Swaps in a nanobody designed against an ATP synthase delta/epsilon domain

The target is the ATP synthase F1 complex delta/epsilon subunit N-terminal domain-containing protein from Candidatus Babeliales.

Target sequence: MKLSVISPQSIQQYAIVWVEINTPVGNLVIQENHAPMIVEIEPNSEILLMQENGKQMSILVVQGFIHVTHQEIKLLITKEA

Starting nanobody, numbered sequentially along the chain: QVQLQESGGGLVQAGGSLRLSCAASGNISSFEALGWYRQAPGKERELVASIDRRGITYYADSVKGRFTISRDNAKNTVYLQMNSLKPEDTAVYYCAAMEPPPRPRSGITPLEYDYWGQGTQVTVSS

Co-folded model of the target and the binder:
């Protein structure tokens, strides 16, 4: 599935297997076929992801939202570190 | 510091099965991820399978449907069940463990495996 990371400075896209986020109400793991949602990312928290090539990364989100659809995931970073 | 020790390697005919085990000296439930890598002669080490702290798995395309990673937190052991083995699966297999990532200093940080076993040889004959 596709993850688009959208920030004031850039747009980057990744082919991913899963992404793990922290929200004010808990931790979520988003995999293929996750139900659609829009949630706020816990401020100053890490997002973890597994790419389809087996490489893992973390992304620091100072302020942002995630929009999950059946086709793709959009991470909107409204404030960068 | 964590020590990892693989076992269960050996010689097996094509189409056969092996189960690799990796015993850890520490609490494996504290790692961000546990994985199996392999390295064939003259090739780079490649990730074969991994399992994260929530039980989410990853498999390389070359082994999907044939290999299964699992863990037993009570025994501090990680397993790789290898079915339908092929000669191209011949390699040294390494167990690896990843610490939870440190707080990133920049936006995007690649994650690395911190601890490695000494490896166990798997040889698949035709």
């Amino acid at each position: 599935m596709k993850l688009s990371v959208i920030s004031p400075q850039s747009i980057q896209q990744y082919a991913i297997v899963w992404v793990e986020i922290n929200t004010p109400v808990g931790n979520l793991v988003i995999q293929e076929n996750h139900a659609p949602m829009i949630v706020e990312i816990e401020p100053n928290s890490e997002i973890l992801l597994m790419q389809e090539n087996g490489k893992q990364m973390s992304i620091l989100v100072v302020q942002g939202f995630i929009h999950v659809t059946h086709q793709e995931i959009k991470l909107l970073i409204t404030k960068e570190a | 510091q964590v020590q990892l020790q693989e076992s269960g390697g050996g010689l097996v005919q094509a189409g056969g099965s092996l189960r690799l085990s990796c015993a850890a000296s520490g609490n494996i439930s504290s790692f961000e991820a546990l994985g199996w890598y392999r390295q064939a002669p003259g090739k780079e080490r490649e990730l074969v399978a991994s399992i994260d702290r929530r039980g989410i798995t990853y498999y390389a395309d070359s082994v999907k449907g044939r290999f299964t990673i699992s863990r037993d937190n009570a025994k501090n052991t990680v397993y790789l069940q290898m079915n339908s083995l092929k000669p191209e699966d011949t390699a040294v297999y390494y167990c690896a463990a990843m610490e939870p990532p440190p707080r990133p200093r920049s936006g995007i940080t690649p994650l690395e495996y911190d601890y490695w076993g000494q490896g166990t040889q798997v040889t698949v004959s035709s």

All structures and binding outcomes below come from computation, and none has been measured.

The first mutant, Glu32Phe in CDR1, scores level with the starting design, our initial reference. The binder's Glu32 sits near the target's Glu20, an acid beside an acid. Phenylalanine removes that pairing and rests against target Leu48, but this appears to matter little, and the swap is dropped.

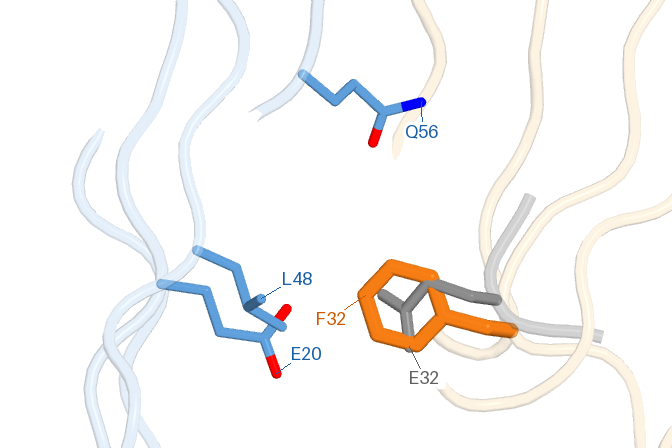
Glu32Phe near target Glu20, Leu48 and Gln56, with the old side chain gray, the new one orange and target residues blue. Only one of the repeated predictions is pictured each time, with dashes for its possible hydrogen bonds; the text counts only contacts that most of the models share.

Ile108Ala in CDR3 is predicted to be harmless. Isoleucine lies against target Met57 and Ile59, while alanine reaches only Ile59. Binder Gly107 loses its backbone hydrogen bond to target Leu60, and binder Tyr113 gains a hydrogen bond to target Gln56. A large side chain seems optional here, but with nothing gained overall, isoleucine stays.

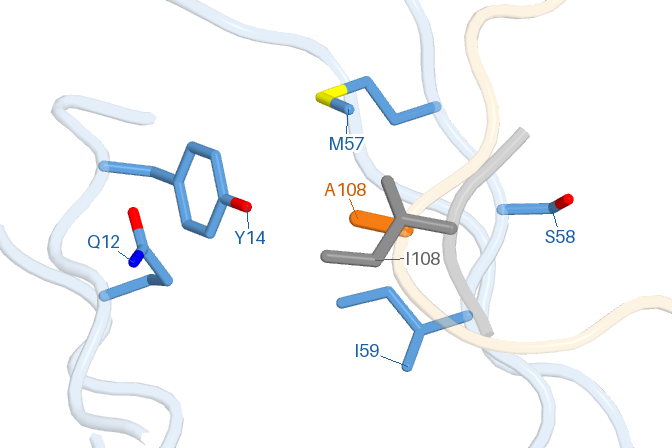
Ile108Ala with target Tyr14, Met57 and Ile59.

Combining Arg103Gly, Pro110Ser and Leu111Val in CDR3 gives a far poorer predicted binder, which the model cannot place reliably. In the reference, Arg103 and Pro110 only graze the target, whereas Leu111 forms a backbone hydrogen bond with target Gln56 and nestles against Gln56 and Met57. Shortening the leucine could be costly, as could loosening the loop with glycine and serine, but the effects cannot be separated.

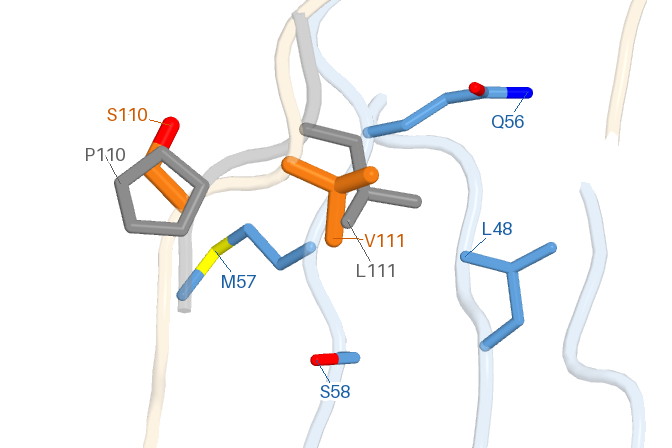
Leu111Val and Pro110Ser beside target Leu48, Gln56, Met57 and Ser58.

With Tyr58Gln in CDR2, the design scores far below the reference. The tyrosine lies over target Met50 and Gly54, and the mutant has no dependable docked structure. A flat ring can settle close to a glycine and against a methionine, and flexible, polar glutamine is probably a poor substitute for that surface.

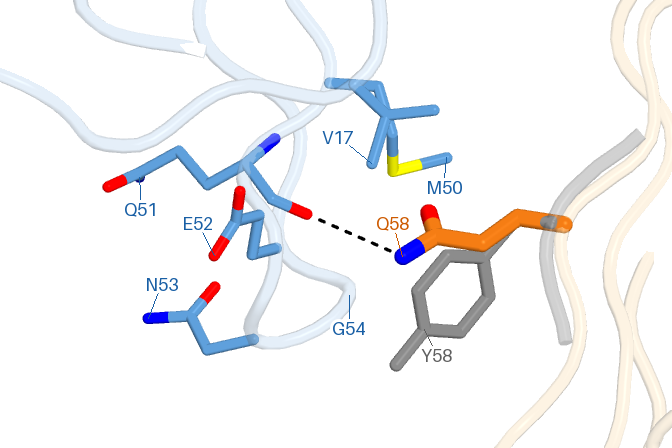
Tyr58Gln with target Val17, Met50 and Gly54.

Leu111Tyr, in CDR3, underperforms in silico. Leucine's contacts with target Gln56 and Met57 give way to an uncertain binding arrangement. Tyrosine could in principle make the same backbone hydrogen bond, so the likely trouble is how its rigid ring fits the space.

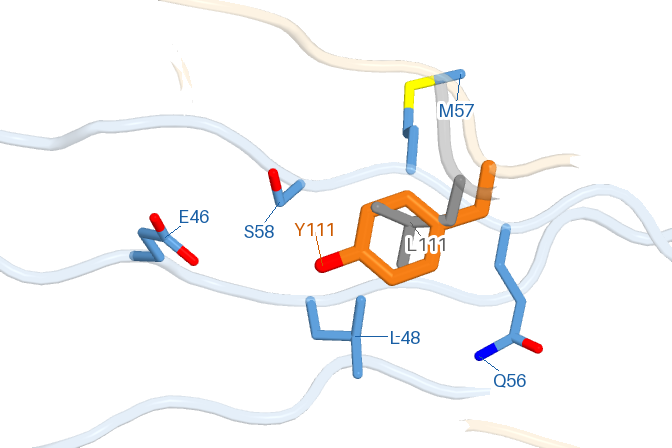
Leu111Tyr near target Leu48, Gln56 and Met57.

Reversing a CDR1 charge with Glu32Lys leaves predicted binding essentially unchanged. Lysine turns the like-charge pairing with target Glu20 into a salt bridge and also touches Leu48. Surface salt bridges often return little once the cost of shedding water is paid. Acidic, aromatic and basic residues all fare alike here, and Glu32 remains.

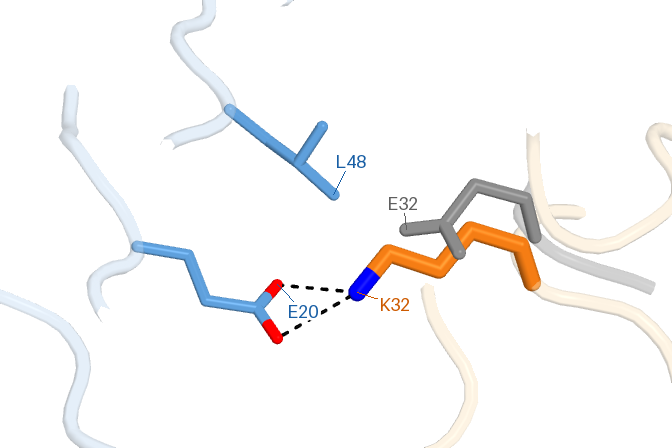
Glu32Lys with target Glu20 and Leu48.

Asp52Tyr in CDR2 scores about even with the reference. The aspartate is another acid close to target Glu20. Tyrosine removes that charge and leans on target Trp18 and Leu48, while binder Tyr113 picks up a hydrogen bond to target Gln56. These attractive-looking contacts bring no net benefit, and the swap is not kept.

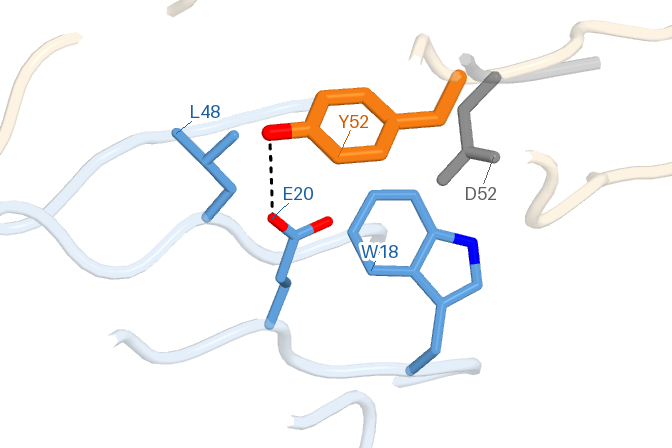
Asp52Tyr with target Trp18, Glu20 and Leu48.

The CDR3 mutant Ile108Leu is less likely to bind, by the model. Leucine retains isoleucine's contacts with target Met57 and Ile59 and adds Tyr14, so lost contacts are not the explanation. Since alanine is tolerated, leucine's shape may sit awkwardly where a small residue simply leaves room.

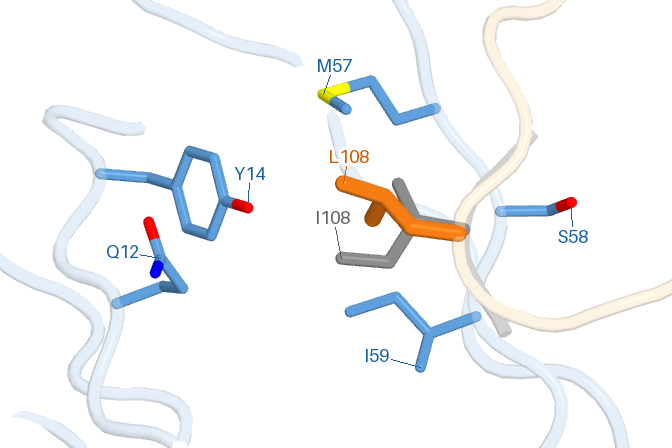
Ile108Leu with target Tyr14, Met57 and Ile59.

Met98Ile, also in CDR3, is predicted to be harmful. Both side chains just brush target Gln56, so the contacts do not account for the result. An effect on the loop's own shape is possible.

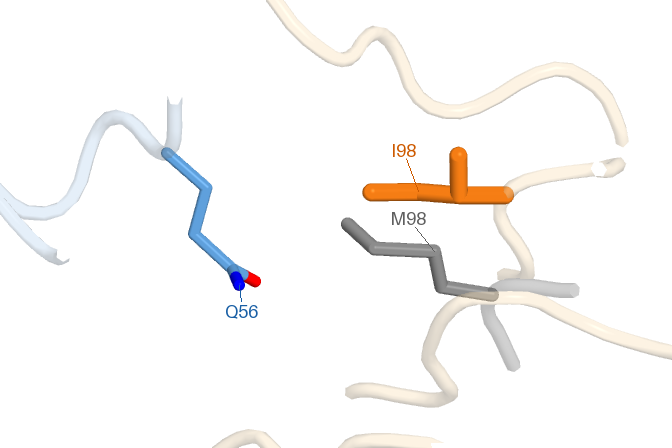
Met98Ile beside target Gln56.

Ile56Leu in CDR2 scores above the starting design and becomes the reference. Isoleucine touches target Trp18, Val29 and Gln31. Leucine keeps the hydrophobic pair and leaves Gln31, while binder Tyr58 gains contact with target Glu52. Moving the branch point farther from the backbone may let the loop sit more comfortably on this patch.

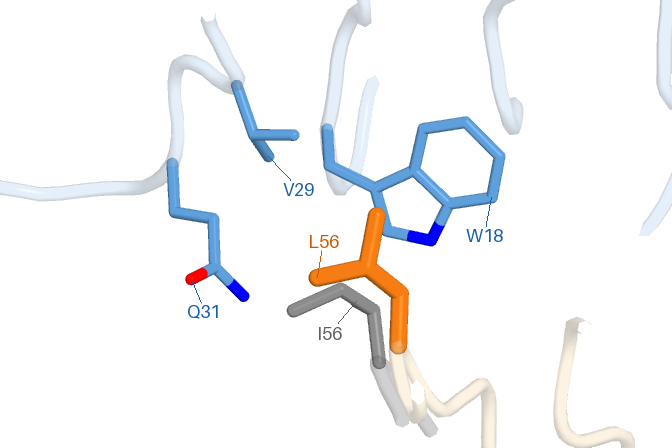
Ile56Leu with target Trp18, Val29 and Gln31.

Together, the CDR3 swaps Ser106Ile, Gly107Arg and Leu111Met underperform the new reference in silico. Position 106 still only skims target Leu60. Arg107 keeps the backbone bond to Leu60 and adds hydrogen bonds to target Ser7 and Ser10 and a salt bridge to Glu80. Met111 preserves leucine's contacts and also reaches target Leu48. The richer interface does not explain the decline, and no single swap can be blamed.

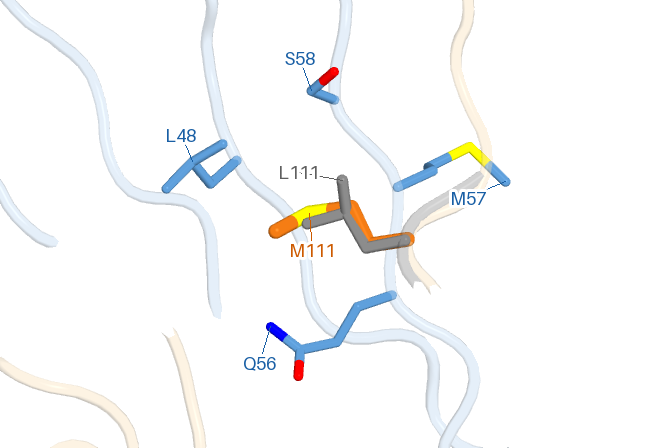
Leu111Met with target Leu48, Gln56 and Met57.

Asp52Asn in CDR2 makes a better predicted binder and is carried forward alongside Leu56. The charge near target Glu20 disappears, and asparagine settles against target Trp18. Binder Arg54 gains close contact with target Asn27, and binder Thr57 makes a backbone hydrogen bond to Trp18. Tyrosine also removed the charge, without benefit, though in the Ile56 background. The advantage may therefore come from being neutral while staying compact and polar.

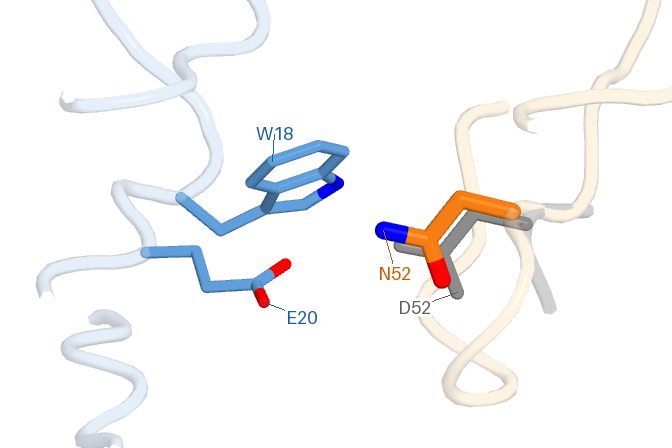
Asp52Asn with target Trp18 and Glu20.

The CDR3 swap Thr109Val is neutral in the predictions and is not adopted. Both residues make the same backbone hydrogen bond with target Ser58. Valine has nearly threonine's shape and likewise suits an extended backbone, so the hydroxyl appears dispensable.

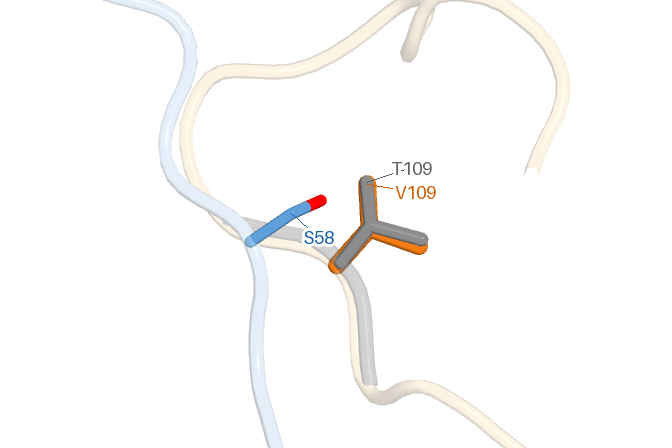
Thr109Val beside target Ser58.

Leu34Met in CDR1, joined by Arg54Leu and Leu56Pro in CDR2, outperforms the reference in silico and replaces it. Position 34 has no consistent target contact either way. Leu54 gives up arginine's salt bridge to target Glu20 and its contacts with Asn27, and lies against Glu20 and Val29. Pro56 keeps leucine's contacts with target Trp18 and Val29.

Elsewhere, binder Glu32 meets target Leu48 and binder Asn52 hydrogen bonds to target Gln56, while binder Tyr58 loses its contact with target Glu52 and a hydrogen bond to the Gly54 backbone. More nonpolar cover for Val29 and a stiffer loop are plausible reasons for the gain, but the credit belongs to the set.

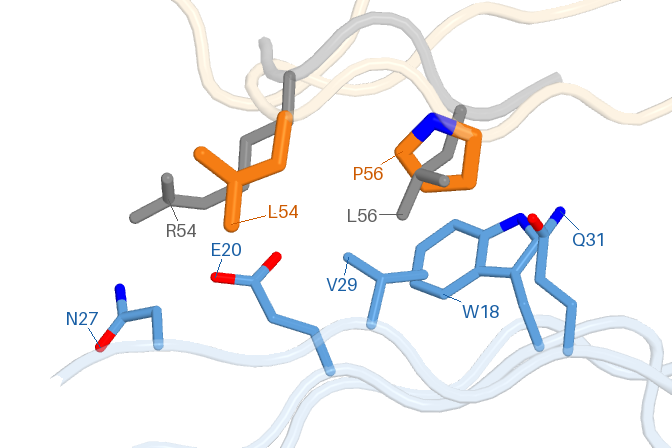
Arg54Leu and Leu56Pro with target Trp18, Glu20, Asn27 and Val29.

After Thr57Tyr in CDR2, the design is far less likely to bind, by the model, and no trustworthy complex emerges. Threonine makes only glancing contact with target Val17 and Trp18, which says little about so large a drop. The ring may crowd the interface or disturb neighboring binder Pro56 and Tyr58.

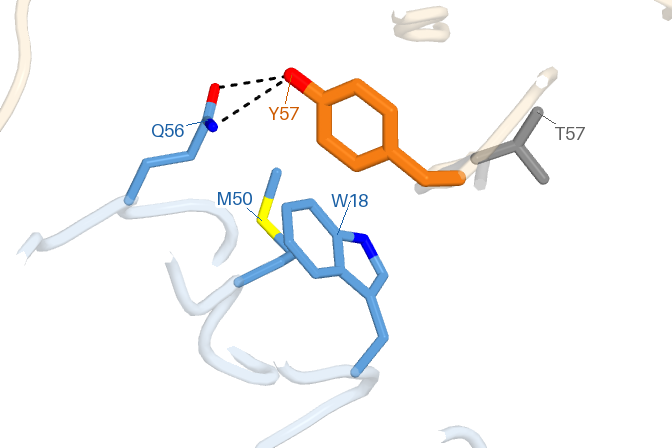
Thr57Tyr near target Trp18, Met50 and Gln56.

Pro56Val in CDR2 scores below the reference. Valine keeps target Trp18 and Val29 and brings back the Gln31 contact. Binder Arg53, Tyr58 and Tyr113 gain hydrogen bonds to target Asn27, Gly54 and Gln56, respectively, while binder Asn52 loses its bond to Gln56. Valine and isoleucine both branch next to the backbone, both touch Gln31 and both lose their comparisons, suggesting that this shape fits less well.

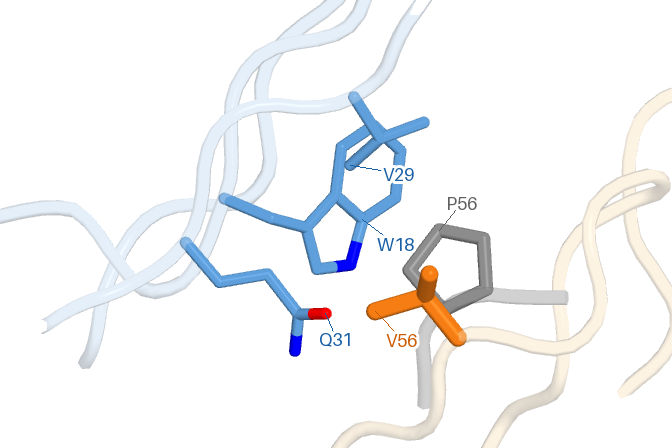
Pro56Val with target Trp18, Val29 and Gln31.

The best design overall therefore differs from the start by Leu34Met, Asp52Asn, Arg54Leu and Ile56Pro. It is a far better predicted binder, though its modelled interface is only moderately certain.

Final sequence: QVQLQESGGGLVQAGGSLRLSCAASGNISSFEAMGWYRQAPGKERELVASINRLGPTYYADSVKGRFTISRDNAKNTVYLQMNSLKPEDTAVYYCAAMEPPPRPRSGITPLEYDYWGQGTQVTVSS

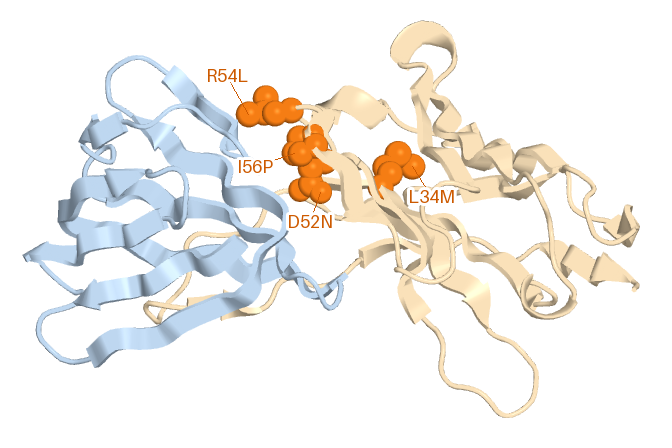
The final complex, with the target pale blue, the binder pale orange and side chains that differ from the start as orange spheres.

For this target, the predictions favor a CDR3 that runs alongside an exposed strand, with binder Gly107, Thr109 and Leu111 making backbone hydrogen bonds to target Leu60, Ser58 and Gln56. Leucine is the preferred side chain at 111, where every mutant carrying a replacement fares worse. Position 108 accepts isoleucine or alanine, and 109 threonine or valine.

In CDR2, they favor tyrosine at 58 over target Met50 and Gly54, a compact neutral asparagine at 52 against target Trp18, and proline or leucine at 56 on target Trp18 and Val29. Leucine at 54 works as part of the combination with Met34 and Pro56, while Arg53 keeps a salt bridge to target Glu20.

The predictions argue against glutamine at binder position 58, tyrosine at 57 or 111, isoleucine or valine at 56, leucine at 108 and isoleucine at 98. They also give little reason to chase extra salt bridges, since shape appears to matter more here than added contacts.